Reshaping a minibinder against FliW

The target is the flagellar assembly protein FliW from Geodermatophilus.

Target sequence: MATLPLLTMTEALPGFPDHRDYVLVTADGDGRLFWLQSMAPEGPRFIAVDPGTYFPDYAPVLPAAVCLDLELVDPAEARLYCLVTVPAEGPAAATANLRAPLVVNPANWRSAQVVLLDGSHPIRRPLRR

Starting binder sequence: SEEEILEKVSEELEEVMSEYKEDEDATFSDHYERAKRILKKFIKKYPELKRKIIGEFLAFAEEQKSEEDFELFLDLGREFLQ

This is the structural model for those sequences.
Amino acid sequence: MATLPLLTMTEALPGFPDHRDYVLVTADGDGRLFWLQSMAPEGPRFIAVDPGTYFPDYAPVLPAAVCLDLELVDPAEARLYCLVTVPAEGPAAATANLRAPLVVNPANWRSAQVVLLDGSHPIRRPLRR
Amino acid sequence: SEEEILEKVSEELEEVMSEYKEDEDATFSDHYERAKRILKKFIKKYPELKRKIIGEFLAFAEEQKSEEDFELFLDLGREFLQ
């Protein structure tokens, strides 16, 4: 089972400038779905997925500036998570943002949401087939 | 080494979490102060590892029996983040 680390955002998530410390908690027992929970009192909770589980061909190229900012020595060691939106239609219509993954350095837990340069990665990829 | 220290943190916390899990009637509030004393001990001795020590504790949060207990896990982690 993956360790549930205390993550530090090197840049705040959009809309949440005061929230830098997060915990990533498995939401479904299988390690496929996670809550990204701010450690601030009454802080936000986001839904995230491991994109490798849902989209096995997902292998984005991380910008060198991001790797430097996160102190990632080997970009292949990054852990990636994609934030999920559940629309009013309900969880069957949930989508993942593959254009802007959360990138985590497991050596120091520095993290950032990164907008990828490659525009072929969809912003609203359905989780269901 | 850092790995040995974090393993020792996990081992001591597992004793608390074992008792919490085995007693179906227990809430995490019954174990909060014991977990807090363990965290405080290791963080005082290894302040450079504070965030990783808190992370070892928060890894147990998925074992919560209720939303109320989950919030207590978060609250205890928050005490050390200031």

Every structure and outcome here is computed, not measured in an experiment.

Round 1 tries Val9Ala/Glu56Ile/Ala59Tyr in the binder, and predicted binding rises sharply. On helix 3, Ala59 meets only target Leu4, whereas tyrosine covers target Ala2, Thr3 and Leu4. Glu56 grazes target Thr3, while Ile56 makes a backbone hydrogen bond there and rests against target Met1. Position 9 has no steady target contact. Burying FliW's N-terminal stretch probably explains the gain, and all three swaps enter the working design.

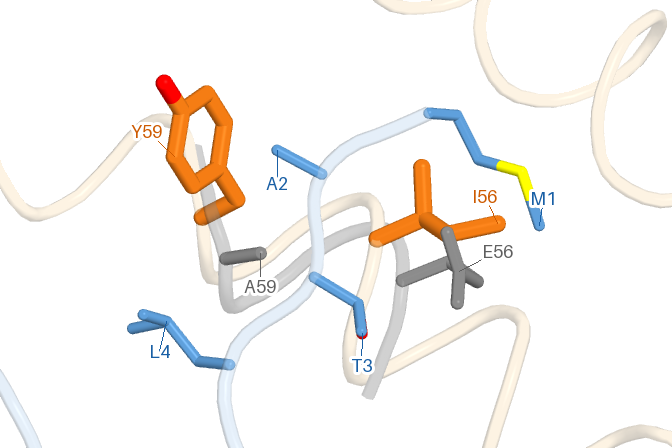
Ala59Tyr and Glu56Ile beside target Met1 to Leu4, with old side chains gray, new ones orange and target residues blue. Here and below, any dashes link polar atoms that lie close in one sampled model; the text goes by what most predictions agree on, which may be fewer bonds.

Round 2 models Glu7Leu/Leu74Ile/Arg78Lys, which appears to impair binding greatly. On helix 4, Ile74 keeps leucine's partners, but Lys78 loses arginine's hydrogen bond to the backbone of target Met39. Lysine may be a poor substitute for the broad guanidinium group.

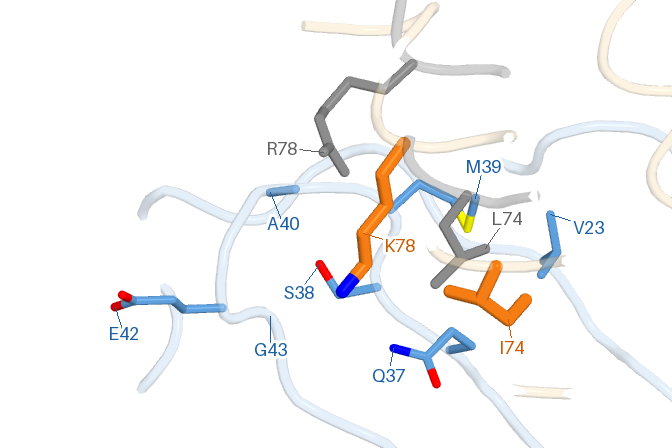
Arg78Lys and Leu74Ile near target Gln37, Met39 and Ala40.

In round 3, predicted binding by Glu24Pro/Ile56Gln/Glu62His trails the working design badly. Gln56 only brushes target Met1, and His62 lacks glutamate's hydrogen bonds to target Thr26. Either change could matter, as could proline in a binder loop away from the interface.

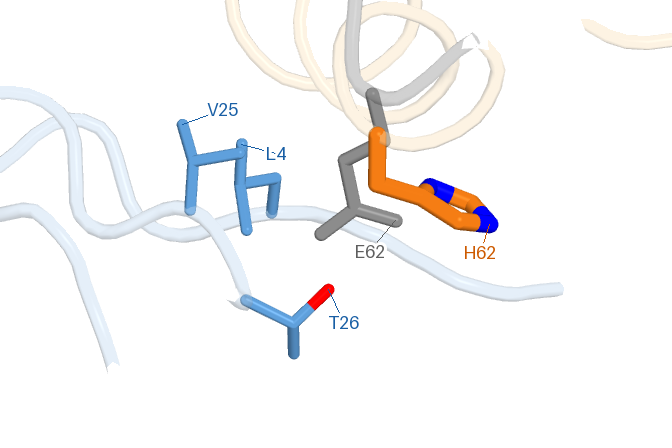
Glu62His near target Leu4, Val25 and Thr26.

Round 4's set, Gly55Ala/Tyr59Val/Glu62Asp, is predicted to underperform the working design by far. Asp62 preserves the bonds to target Thr26, but Ala55 trades glycine's backbone hydrogen bonds for nonpolar contact, and Val59 reaches only target Pro5. The hold on FliW's N-terminus seems disturbed.

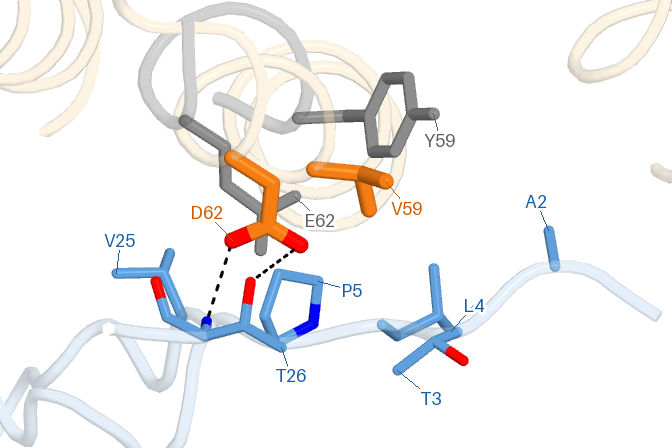
Glu62Asp and Tyr59Val with target Ala2 to Pro5, Val25 and Thr26.

The computed outcome of round 5, Tyr59Arg/Gln64Met/Gly77Leu, is a large loss of binding. The swaps remove the ring lying along FliW's N-terminus and add bulk near target Met39, but no reliable complex emerges to show which matters.

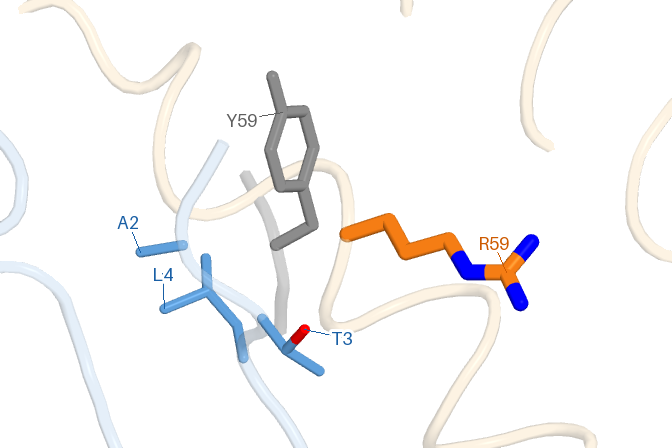
Tyr59Arg with target Ala2, Thr3 and Leu4.

Round 6 tries Ser10Tyr/Gly55Thr/Leu81Tyr, and modeled binding drops steeply. Each swap enlarges a contact residue, including the glycine that pairs with the backbone of target Leu4. Crowding is plausible, though the binder cannot be placed with confidence.

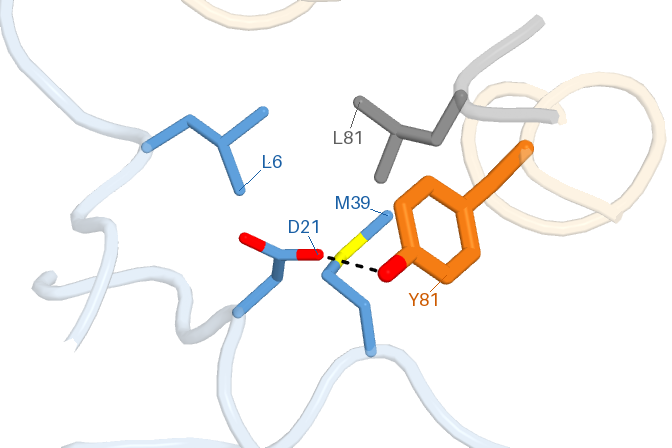
Leu81Tyr with target Leu6, Asp21 and Met39.

Round 7 models Phe28Val/Gly55Ser/Phe60Tyr, which appears to enhance binding. Ser55 keeps the backbone pairing with target Leu4, and its small hydroxyl side chain bonds to that backbone too. Positions 28 and 60 make no lasting target contact, so serine is the likeliest contributor, although it is not tested alone. All three swaps carry forward.

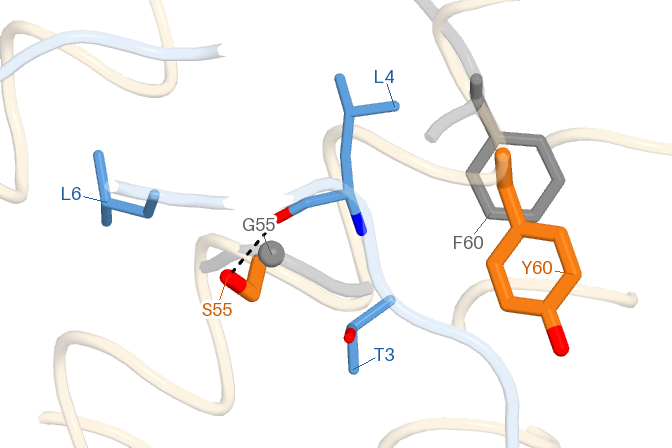
Gly55Ser and Phe60Tyr with target Thr3, Leu4 and Leu6.

In round 8, predicted binding by Ser10Met/Ile54Trp/Leu81Tyr falls far behind the working design. The binder's Ile54 and Leu81 both lean on target Leu6, where larger aromatic groups may not fit. The variant's placement is too uncertain to confirm this.

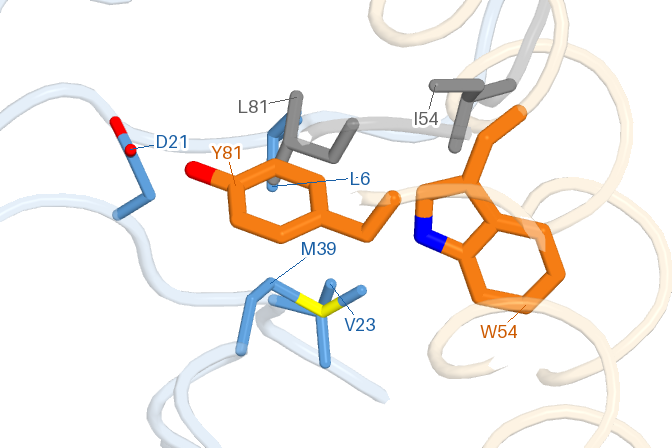
Leu81Tyr and Ile54Trp around target Leu6, Asp21, Val23 and Met39.

Round 9's set, Ser55Asp/Leu58Arg/Arg78Gln, fares far worse than the working design in the prediction. No dependable structure results. Possible costs are a charge where the binder's Leu58 meets target Leu4 and Met39, a carboxylate against the target backbone, and the loss of arginine's hydrogen bonds.

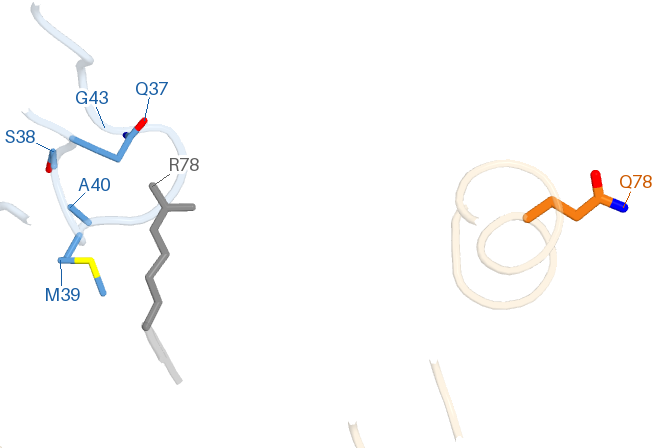
Arg78Gln, overlaid on the working design's pose, near target Gln37 to Ala40.

The computed outcome of round 10, Glu7Gly/Tyr59Trp/Glu62Lys, is no real change in binding. Trp59 covers the same target residues as tyrosine, suggesting that another large aromatic ring can serve. Lys62 gives up the bonds to target Thr26 and meets target Leu4 instead. The working design stays as it is.

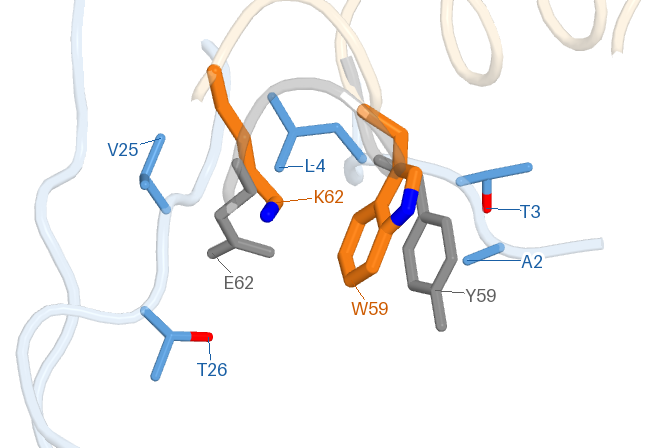
Tyr59Trp and Glu62Lys with target Ala2 to Leu4, Val25 and Thr26.

Round 11 tries Thr27Asp/Glu62His/Gly77Ala, and predicted binding rises. His62 forgoes the bonds to target Thr26 but lies against both target Leu4 and Val25. Ala77, like glycine, only skims target Met39, and loop position 27 stays off the interface. Histidine also appears in round 3, so that loss may reflect its companion swaps or the earlier background. All three swaps join the working design.

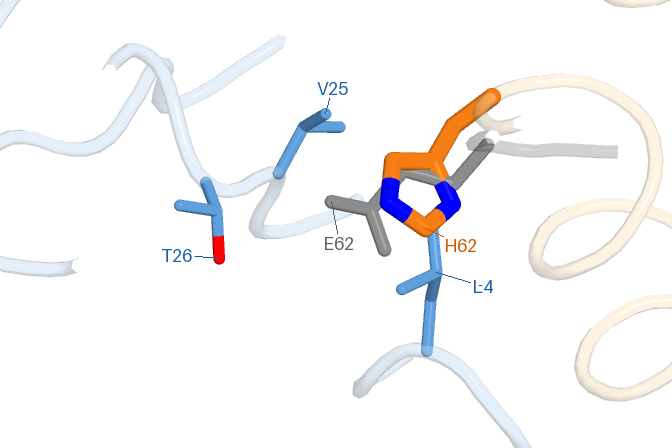
Glu62His beside target Leu4, Val25 and Thr26.

Round 12 models His62Arg/Glu67Pro/Arg78His, which appears to impair binding. Pro67 removes a salt bridge to target Arg45, and Arg62 loses touch with target Val25. His78 still meets the target loop around Met39 but without arginine's backbone hydrogen bonds, so helix 4 probably loses polar anchoring.

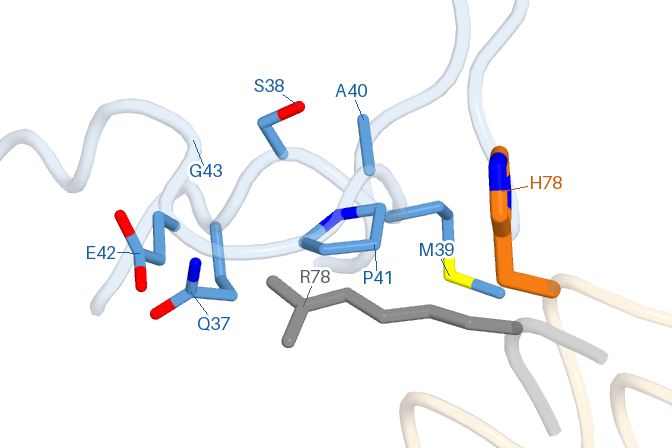
Arg78His along target Gln37 to Gly43.

In round 13, predicted binding by Arg51Phe/Ser55Asp/Tyr59Glu trails the working design by a wide margin. Phenylalanine cannot reproduce arginine's salt bridge to target Asp21 or its hydrogen bond to target Thr8, and acids replace the hydroxyl and ring that hold target Leu4. Without a trustworthy complex, these explanations remain tentative.

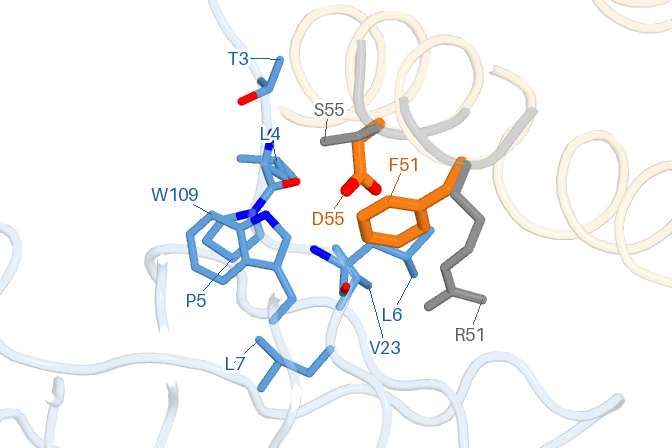
Arg51Phe and Ser55Asp, overlaid on the working design's pose, near target Thr3 to Leu7.

Round 14's set, Ile56Glu/Tyr59Ala/His62Glu, is predicted to underperform the working design severely. Restoring these starting residues recovers the bonds to target Thr26, but Glu56 scarcely reaches target Met1 and Ala59 misses target Leu4. This supports the inference from round 1 that covering the N-terminus matters.

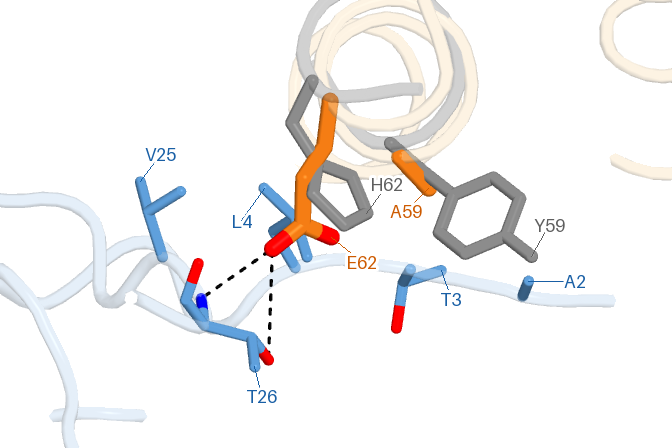
His62Glu and Tyr59Ala with target Ala2 to Leu4, Val25 and Thr26.

The computed outcome of round 15, Glu7Asp/Arg51Gln/Glu71Lys, is a large loss of binding. Gln51 stays against target Leu6 but forfeits the salt bridge to target Asp21. Lys71 puts a positive charge beside target Arg45, glutamate's former partner. Poorer charge pairing at both sites is the likely cost.

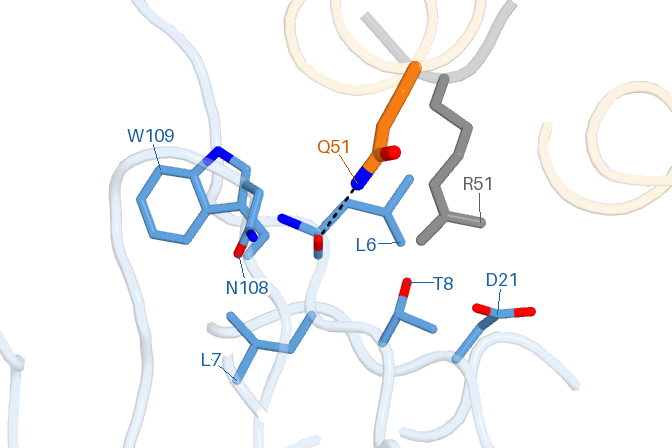
Arg51Gln near target Leu6, Thr8 and Asp21.

Round 16 tries Leu6Ile/Glu7Tyr/Arg78Glu, and modeled binding drops sharply. On helix 1, Ile6 keeps contact with target Met1 and Tyr7 settles against it. Glu78, however, cannot donate arginine's hydrogen bonds to the backbone of target Ser38, Met39 and Ala40, which may account for much of the loss.

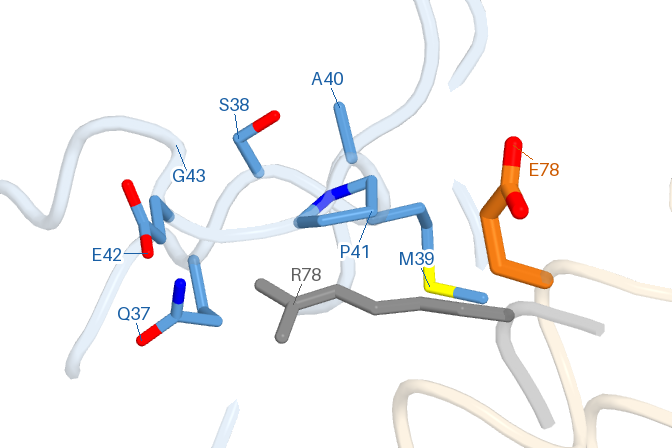
Arg78Glu along target Gln37 to Gly43.

Round 17 models Leu6Tyr/Ile56Leu/Tyr59Arg, which appears to weaken binding greatly. Arg59 bonds to the backbone of target Ala2 but leaves target Leu4, and binder positions 6 and 56 both release target Met1. Ser55 also loses its backbone pairing with the target, suggesting that the N-terminal stretch has shifted.

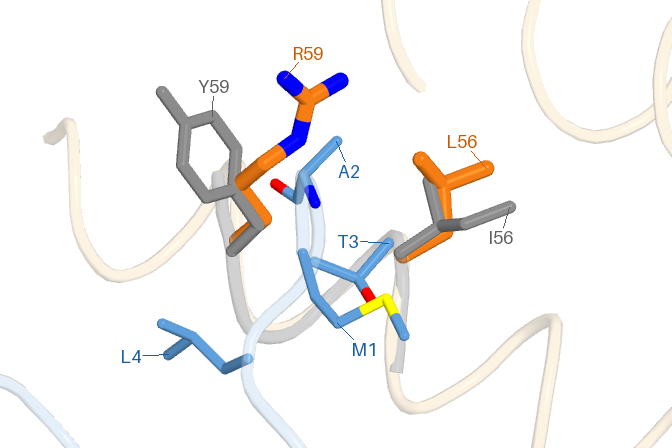
Tyr59Arg and Ile56Leu beside target Met1 to Leu4.

The best design is that of round 11, which also carries the swaps of rounds 1 and 7. It is predicted to bind far better than the start, with a confidently modeled interface.

Final binder sequence: SEEEILEKASEELEEVMSEYKEDEDADVSDHYERAKRILKKFIKKYPELKRKIISIFLYYAHEQKSEEDFELFLDLAREFLQ

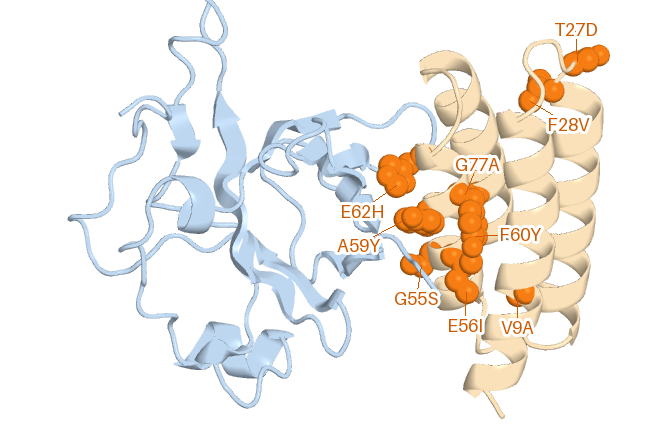
The final complex, with FliW pale blue, the binder pale orange and side chains that differ from the start as orange spheres.

The predictions favor a binder that encloses FliW's Met1 to Leu4. On helix 3 this means serine at 55 to bond with the target backbone, isoleucine at 56, a large aromatic at 59 and, in this setting, histidine at the more tolerant position 62. The binder's Leu6 and Ser10 help hold target Met1, while its aliphatic Ile54, Leu58, Leu74 and Leu81 cover the patch formed by target Leu6, Val23 and Met39. The favored polar anchors are binder Arg51 at target Asp21, binder Glu67 and Glu71 at target Arg45, and binder Arg78 at the backbone of target Ser38 to Ala40.

The predictions disfavor replacing either arginine, removing the ring at 59, putting charge at 55 or 58, adding aromatic bulk at 54 or 81, and setting a positive charge beside target Arg45. Because the swaps always come in groups, each of these preferences is an inference.